The target was the CRISPR system Cms protein Csm2 from Coriobacteriia.

Target sequence, possibly a single domain of the protein: MVRVRVEGKVVDMAPIKLEKVGKTLTGSNYADVANEIMGRGMQDRFKGLSTSKLRSIYGLIMNVYTRVTGPEEFKANEADIQYLKVRMAYESGREHSVREFLDATGLFAALDGVHDYETFVLYCRYAESLVAYFKFYGGKDN

Starting design, a minibinder of 63 residues: GLEEAIEELRELVREYPEIAALFGGMIPEFLASGGSDIEDEESKRLLFAKTAISAMKELIALQ

Folding the sequences together gives this model.
């Protein structure tokens, strides 16, 4: 449970600054931030982006997310966070639309703020929200 | 720049091949091909090389 649309409540998730995006992710705003960014980016900036181009990155994120169920599992899987960083750098160097997506959303740089289970959960929920809004705004498979 | 980063990465891979293997072949392939899978722009190849160096150092420190 749950999600919370909480205002004023102390949430379990430590915030993550999206430095060059000018936003700070919290447990209460991450989906709204994703909606705003995707609504703007899908108008033009993400031209050419598709789920197939994000598949390796998101497959990795979701695989780690299902395995990391608490602080001990986060520590045991820190190598996968480093792998994710290297994969993102690789994919952004191969596909311009992926580079634009990672830059506009801050998803690559935000990995520097993922240092414990709570920030990891916030990161993953933000990542999920981005794909949900990608599809909501008409994102294609190819 | 890129040449120095490539040399640093090559040394890390030579010294810690088991850690480099944790990255699914991306690092040896980059070193063997000069980053041919990455667009022909030095800044993108440099980003990969520096990210790979940092990632390897983090895992080495966990040893």
């Amino acid at each position: 449970m749950v999600r919370v649309r909480v205002e004023g409540k102390v949430v379990d998730m430590a915030p993550i600054k999206l430095e060059k995006v000018g936003k700070t992710l919290t447990g209460s705003n991450y989906a709204d931030v994703a909606n705003e960014i995707m609504g703007r980016g899908m108008q033009d900036r993400f031209k050419g982006l598709s789920t197939s181009k994000l598949r390796s990155i998101y497959g990795l994120i979701m695989n780690v997310y299902t395995r990391v169920t608490g602080p001990e599992e986060f520590k045991a899987n820190e190598a996968d966070i480093q792998y994710l960083k290297v994969r993102m750098a690789y994919e952004s160097g191969r596909e311009h639309s992926v580079r634009e997506f990672l830059d506009a959303t801050g998803l690559f740089a935000a990995l520097d703020g993922v240092h414990d289970y709570e920030t990891f959960v916030l990161y993953c929920r933000y990542a999920e929200s981005l794909v949900a809004y990608f599809k909501f705004y008409g994102g294609k498979d190819n | 720049g890129l040449e120095e980063a490539i040399e640093e990465l090559r040394e890390l891979v030579r010294e810690y091949p088991e850690i480099a293997a944790l990255f699914g072949g991306m690092i040896p392939e980059f070193l063997a091909s000069g980053g041919s899978d990455i667009e022909d722009e030095e800044s993108k190849r440099l980003l990969f090389a520096k990210t790979a160096i940092s990632a390897m150092k983090e895992l080495i420190a966990l040893q």

All structures and effects on binding were predicted by computer, and none was measured.

The first step made two replacements in the binder, Phe23Tyr and Leu47Ile, and predicted affinity fell sharply. Phe23, in helix 2, had rested against the target's Gln82, Tyr83 and Val86, while Leu47, in helix 4, had met the target's Phe108. The variant could not be placed reliably on the target. Burying a new hydroxyl may have been costly, but either change could have been responsible, and neither was kept.

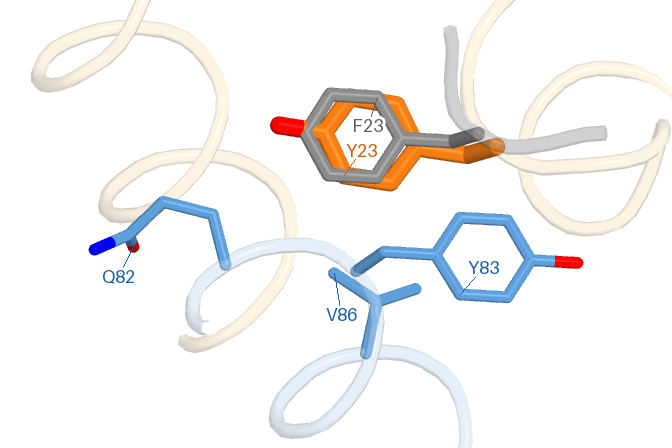
Phe23Tyr, with the old side chain in gray, the new one in orange, and the target's Gln82, Tyr83 and Val86 in blue. The close-ups each come from a single predicted structure, whose polar contacts are dashed; the text follows the consensus of the predictions, so the two can differ.

The next step tried Leu47Trp alone, which ranked lower than the starting design. The tryptophan retained leucine's contact with the target's Phe108 and also reached its Ser92 and Arg99. Touching more of the target brought no benefit, perhaps because the bulky ring was a poor match for those polar neighbors.

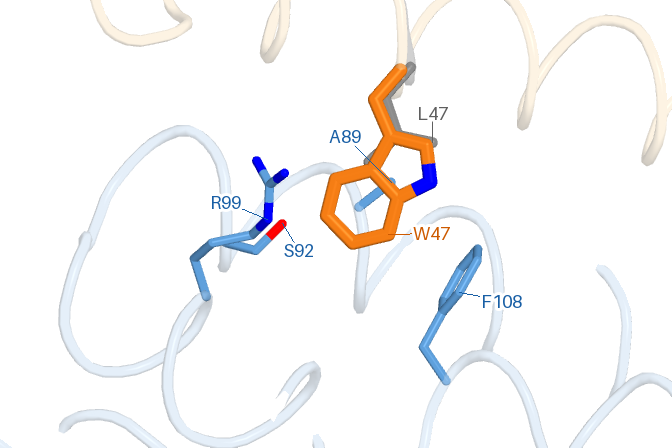
Leu47Trp beside the target's Ala89, Ser92, Arg99 and Phe108.

One position along helix 4, Phe48Ala was predicted to be severely damaging. The phenylalanine had covered the target's Val86, Ala89 and Tyr90, a largely nonpolar patch on a helix, and with alanine no dependable complex emerged. A methyl group probably could not fill the space that the ring had occupied.

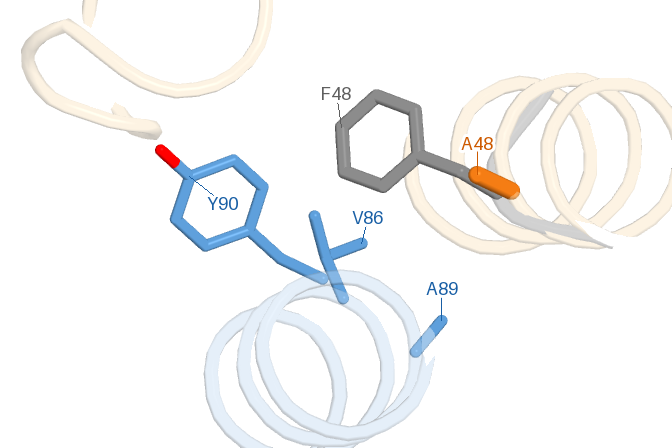
Phe48Ala, overlaid on the earlier pose, with the target's Val86, Ala89 and Tyr90.

Combining Glu39Gln with Phe48Ser gave a much poorer predicted binder. The binder's Glu39, in a loop, had formed a hydrogen bond from its backbone to that of the target's Gly93. Glutamine could in principle do the same, although the variant's position was too uncertain to tell. Given the alanine result, losing the Phe48 ring seemed explanation enough.

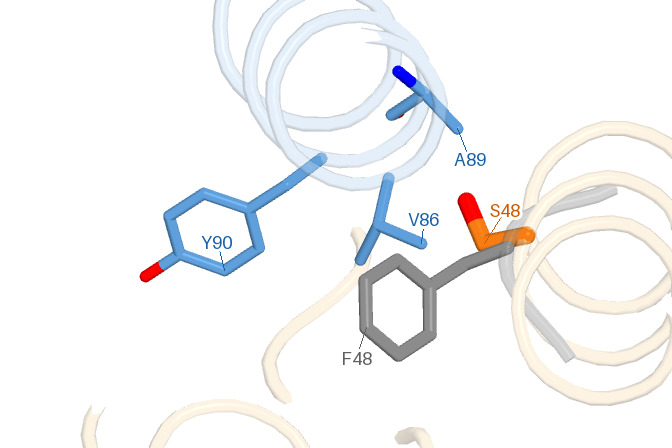
Phe48Ser, superimposed on the earlier pose, facing the target's Val86, Ala89 and Tyr90.

With Leu22Tyr, in helix 2, predicted affinity dropped steeply. The leucine had only grazed the target's Tyr83, yet the tyrosine variant had no convincing binding mode. So light a contact did not explain the loss, though there may have been too little room for a large, rigid ring.

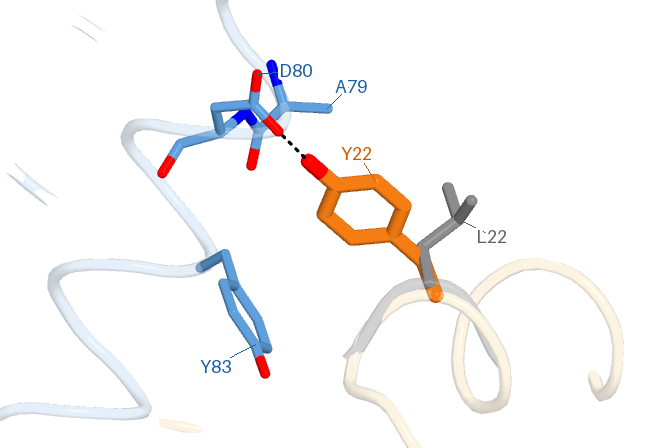
Leu22Tyr near the target's Ala79, Asp80 and Tyr83.

In helix 3, Met26Ser was predicted to destabilize the complex greatly. Methionine had stretched across the target's Tyr83, Val86, Arg87 and Tyr90, where its flexible, nonpolar chain could adapt to the surface between the aromatic rings. The serine variant found no clear place to bind, presumably because a short polar group could not cover that surface.

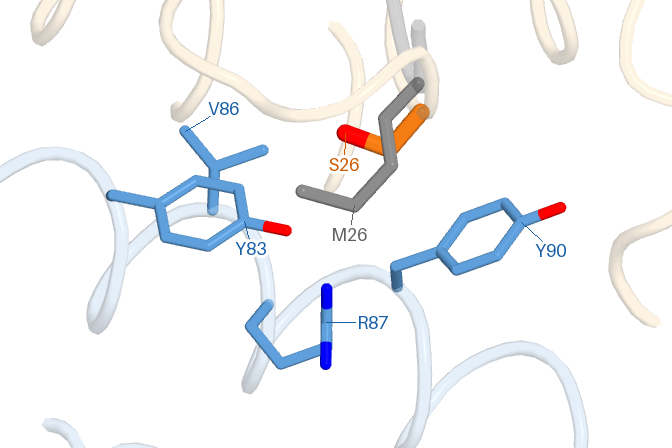
Met26Ser among the target's Tyr83, Val86, Arg87 and Tyr90.

The following step paired two loop replacements, Asp37Lys and Glu39Asn, and the design ranked far lower. Asp37 had leaned on the target's Tyr90 and hydrogen-bonded to it, while Glu39 had supplied the backbone link to the target's Gly93. The new contacts could not be trusted. Reversing one charge and removing another may have unsettled the loop, but the two effects were not separated.

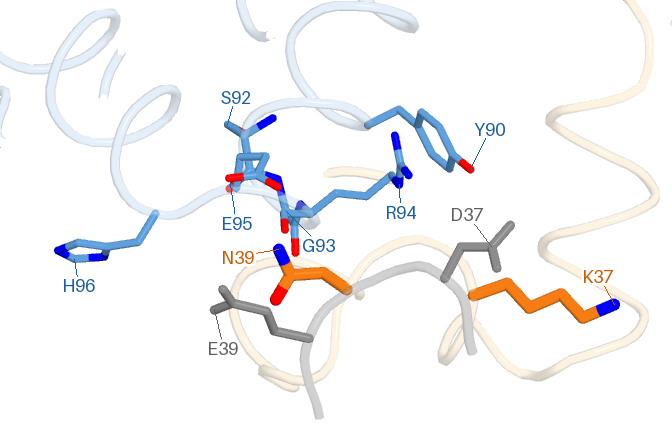
Asp37Lys and Glu39Asn, laid over the earlier pose, near target residues including Tyr90, Gly93 and Arg94.

Phe23Ile came next, and it was predicted to be highly damaging. Although isoleucine is also hydrophobic, it left the binder without a well-defined position. This suggested that the target's Gln82, Tyr83 and Val86 selected for shape as well, favoring a flat ring over a branched chain. The starting design was still the best design so far.

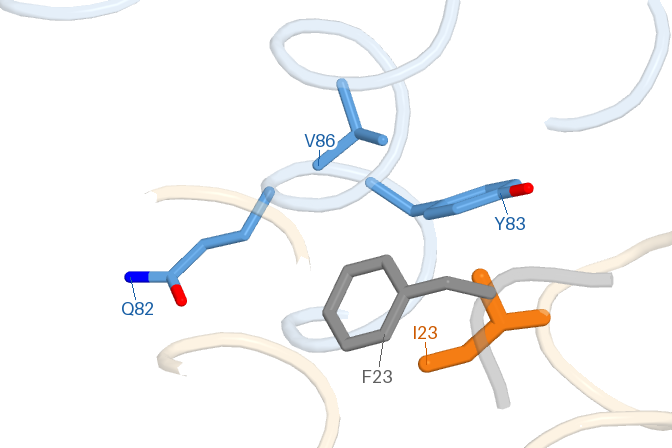
Phe23Ile against the target's Gln82, Tyr83 and Val86.

When Ser33Asp and Thr51Ile were introduced together, predicted affinity rose. Loop position 33 had no lasting contact with the target before or after. In helix 4, Ile51 met the same target residues as threonine had, Lys85, Val86, Ala89 and Phe108, and a wholly nonpolar side chain plausibly suited that hydrocarbon-rich site better. Elsewhere, the binder's Glu29 took over hydrogen bonding to the target's Tyr90, Asp37 left that tyrosine for the target's Arg94, and Leu47 lost touch with the target's Phe108. Neither replacement could be credited alone, and both were carried forward in the best design so far.

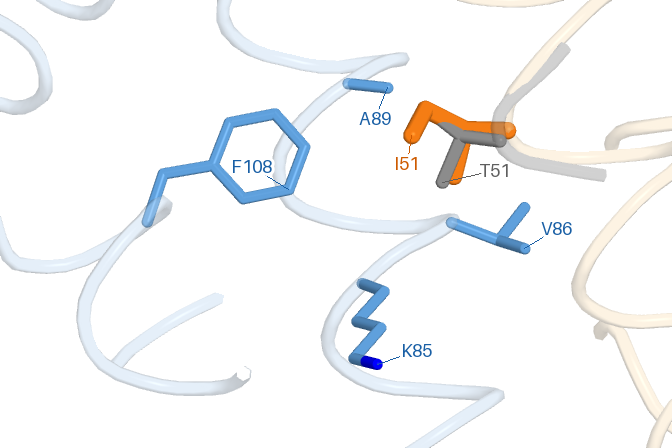
Thr51Ile surrounded by the target's Lys85, Val86, Ala89 and Phe108.

On that new background, Asp37Gln with Ile38Gln made a far poorer predicted binder. Asp37 had lain against the target's Arg94, and Ile38 against its Tyr90 and Gly93. Neither glutamine held a steady contact, and the neighboring backbone bond from the binder's Glu39 disappeared too. The loop appeared to have let go of the target, whether for want of the charge, the hydrophobic side chain or both.

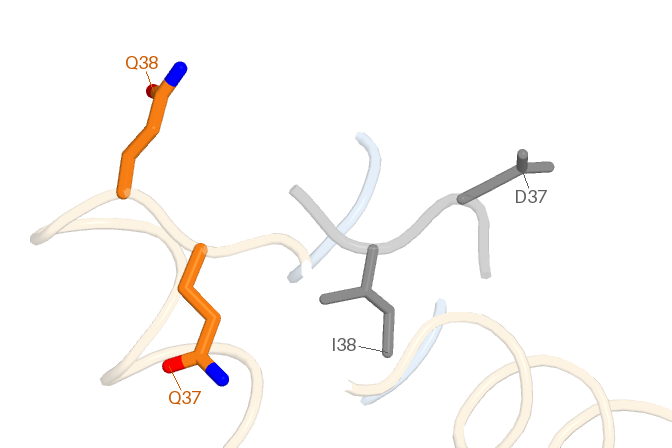
Asp37Gln and Ile38Gln, with the old binder superimposed on the new pose.

Another step returned to helix 2 with Phe23Val, which ranked far below the best design so far. No reliable arrangement with the target was found. Valine branches close to the backbone, as isoleucine does, and is smaller still, so it probably could not reproduce the ring's fit against the target's Gln82, Tyr83 and Val86.

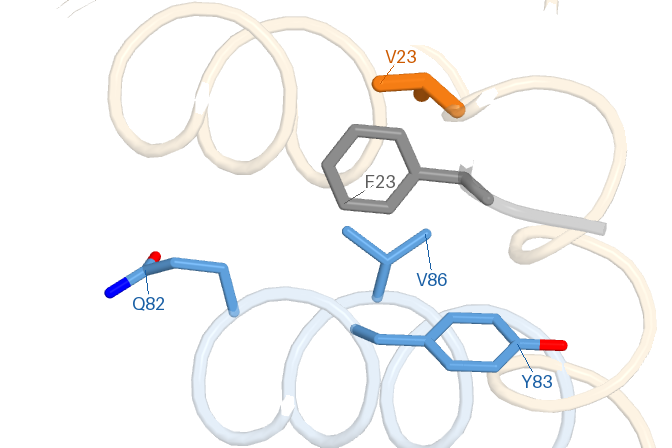
Phe23Val, overlaid on the earlier pose, with the target's Gln82, Tyr83 and Val86.

A larger ring at the same position, Phe23Trp, sent predicted affinity sharply down. Once again the binder's placement was uncertain, so aromatic character was evidently not enough. With isoleucine, valine and the earlier tyrosine pair all faring badly, the simplest inference was that this site closely matched the size and shape of an unsubstituted phenyl ring.

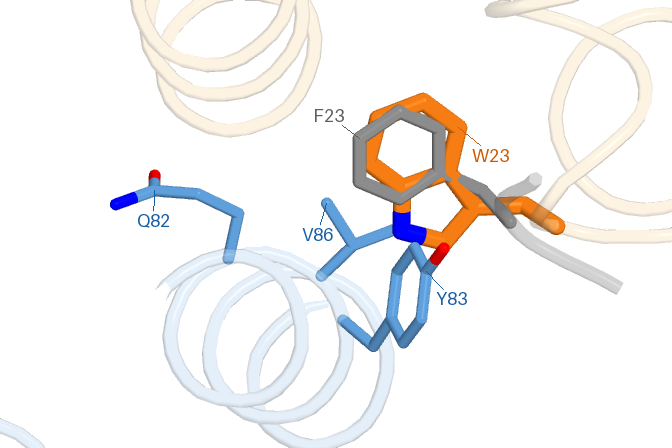
Phe23Trp next to the target's Gln82, Tyr83 and Val86.

In the adjoining loop, Gly24Met was predicted to destabilize the complex severely. The glycine had merely brushed the target's Tyr83, and the variant yielded no trustworthy complex, so contacts offered little explanation. Glycine permits backbone angles that other residues resist, and the turn between helices 2 and 3 may have needed that freedom.

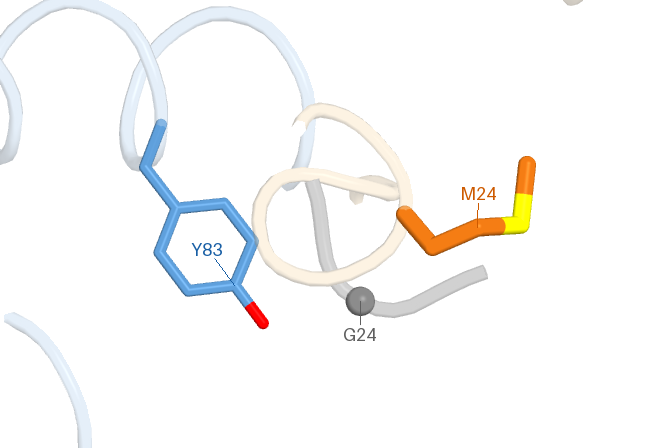
Gly24Met, laid over the earlier pose, beside the target's Tyr83.

The pair Leu22Ala and Glu39Phe ranked lower than the best design so far. Ala22 skimmed the target's Tyr83 much as leucine had. Phe39 settled against the target's Tyr90 and Gly93, but without the backbone hydrogen bond. The binder's Ile38 moved from the target's Gly93 to Arg94, which lost its contact with Asp37, and the binder's Leu62 reached the target's Ala79. The new packing may not have repaid the disturbance to the loop, though the alanine could also have contributed.

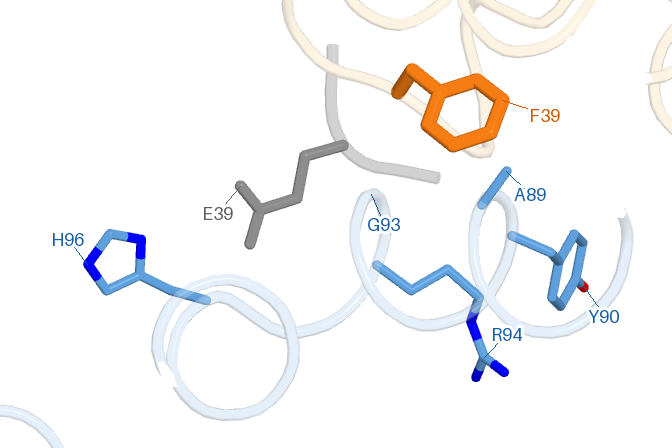
Glu39Phe with the target's Ala89, Tyr90, Gly93, Arg94 and His96.

Met26Gly produced a much poorer predicted binder, one that could not be confidently positioned. Glycine left nothing to span the target's surface from Tyr83 to Tyr90, and it may also have loosened helix 3. Together with the serine result, this pointed to a need for nonpolar bulk at position 26.

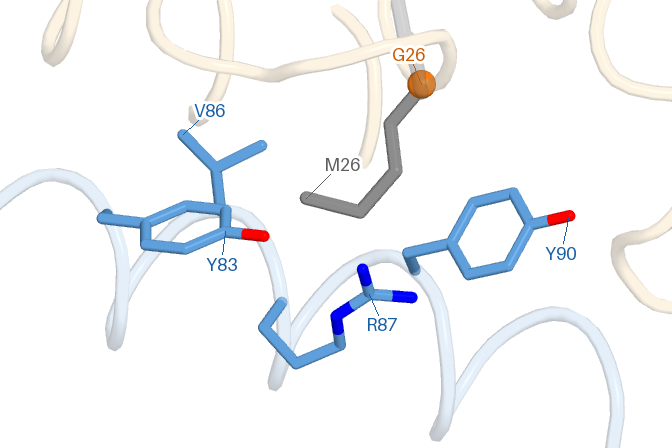
Met26Gly, superimposed on the earlier pose, with the target's Tyr83, Val86, Arg87 and Tyr90.

The next step put two arginines into helix 4, Lys44Arg and Leu62Arg, and predicted affinity fell a long way. Leu62 had been in only faint contact with the target's Glu78, and Arg62 formed a salt bridge with it. Lys44 had touched the target's Gly93, whereas Arg44 lay against the target's Arg99, bringing positive charges together. The binder's Asp37 also parted from the target's Arg94. Repulsion may have outweighed the new salt bridge, although neither arginine was tested alone.

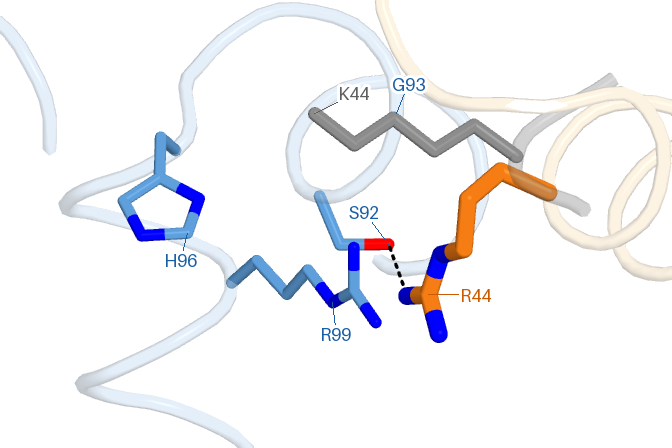
Lys44Arg near the target's Ser92, Gly93, His96 and Arg99.

By itself, Glu39Ile was predicted to be very damaging. Isoleucine still touched the target's Gly93, but the backbone hydrogen bond was gone. As in the Phe39 variant, the binder's Ile38 shifted from the target's Gly93 to Arg94, and Asp37 lost its hold on that arginine. The repeated pattern suggested that a side chain can influence a backbone bond by altering the shape of its loop.

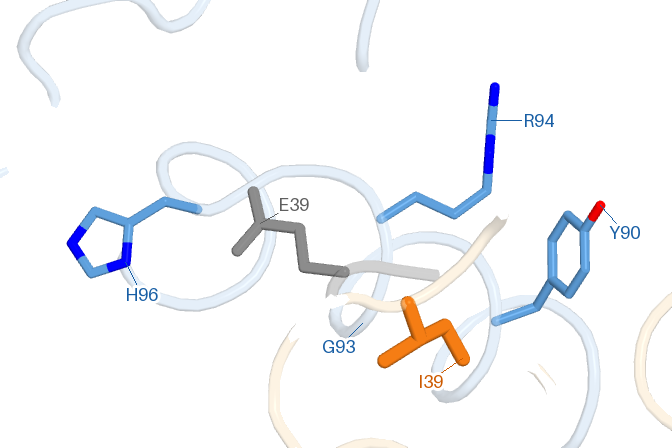
Glu39Ile beside the target's Tyr90, Gly93, Arg94 and His96.

The replacement Lys44Ser was predicted to stabilize the complex, and it was kept. Where lysine had simply rested against the target's Gly93, serine made a hydrogen bond with the target's Arg99. Removing a positive charge near that arginine and offering it a small acceptor probably helped, an interpretation that also fitted the poor showing of the Arg44 variant.

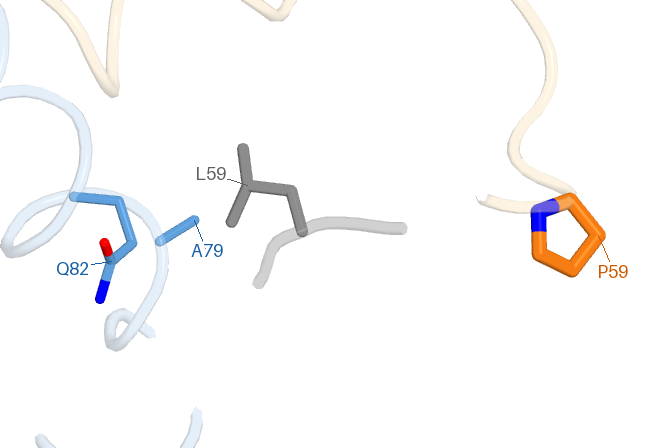
Leu59Pro, overlaid on the earlier pose, with the target's Ala79 and Gln82.

That step had been preceded by Leu59Pro, made while Lys44 was still present, which ranked far lower and was discarded. Leu59 had contacted the target's Ala79 and Gln82, and the variant had no credible bound position. Proline lacks the backbone hydrogen needed within a helix, so it likely distorted helix 4 as well as removing leucine's packing.

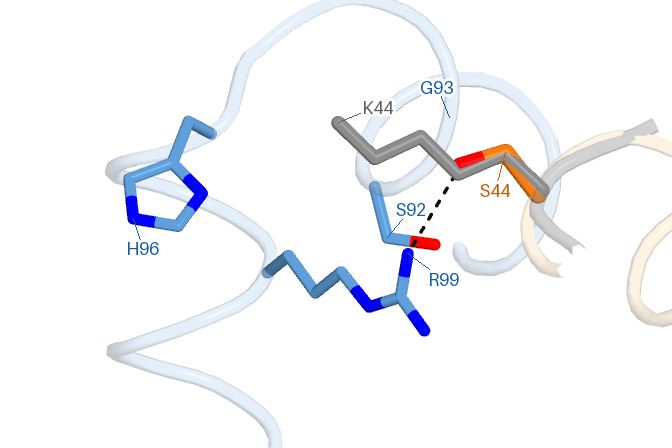
Lys44Ser with the target's Ser92, Gly93, His96 and Arg99.

The best design overall carried Ser33Asp, Lys44Ser and Thr51Ile, and it ranked far higher than the starting design.

Final sequence: GLEEAIEELRELVREYPEIAALFGGMIPEFLADGGSDIEDEESSRLLFAKIAISAMKELIALQ

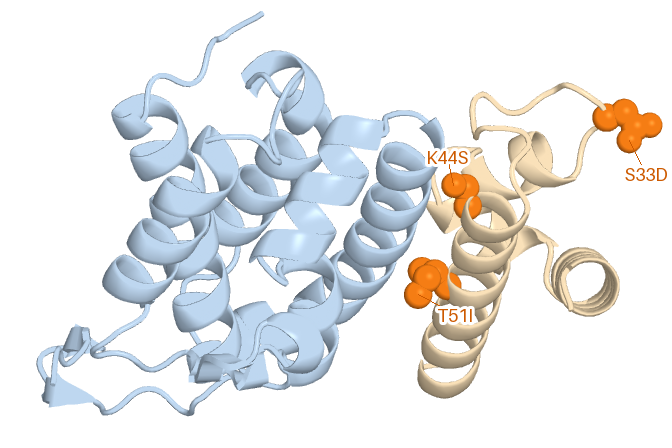
The whole final complex, with the target in pale blue, the binder in pale orange and the side chains that differ from the start as orange spheres.

For this target, the predictions favored a closely fitted nonpolar surface along its helix from Gln82 to Tyr90. On the binder, that meant phenylalanine at 23 and 48 and a long hydrophobic residue such as methionine at 26, supported by leucine at 47 and 59. Isoleucine appeared to suit position 51, although it was only tested alongside Asp33.

Around that core, they favored a loop that kept Ile38 against the target and the Glu39 backbone bonded to the target's Gly93, together with acidic or small polar partners for the target's arginines. In the final model, the binder's Asp37 formed a salt bridge with the target's Arg94, and Glu29 hydrogen-bonded to the target's Tyr90. The target's Arg99 had a salt bridge to the binder's Glu41 and hydrogen bonds to its Ser43 and Ser44.

The predictions argued against shrinking or reshaping the binder's core side chains, adding bulk at 22, 24 or 47, placing a hydrophobic residue at 39, putting proline into helix 4, and bringing positive charge close to the target's Arg99.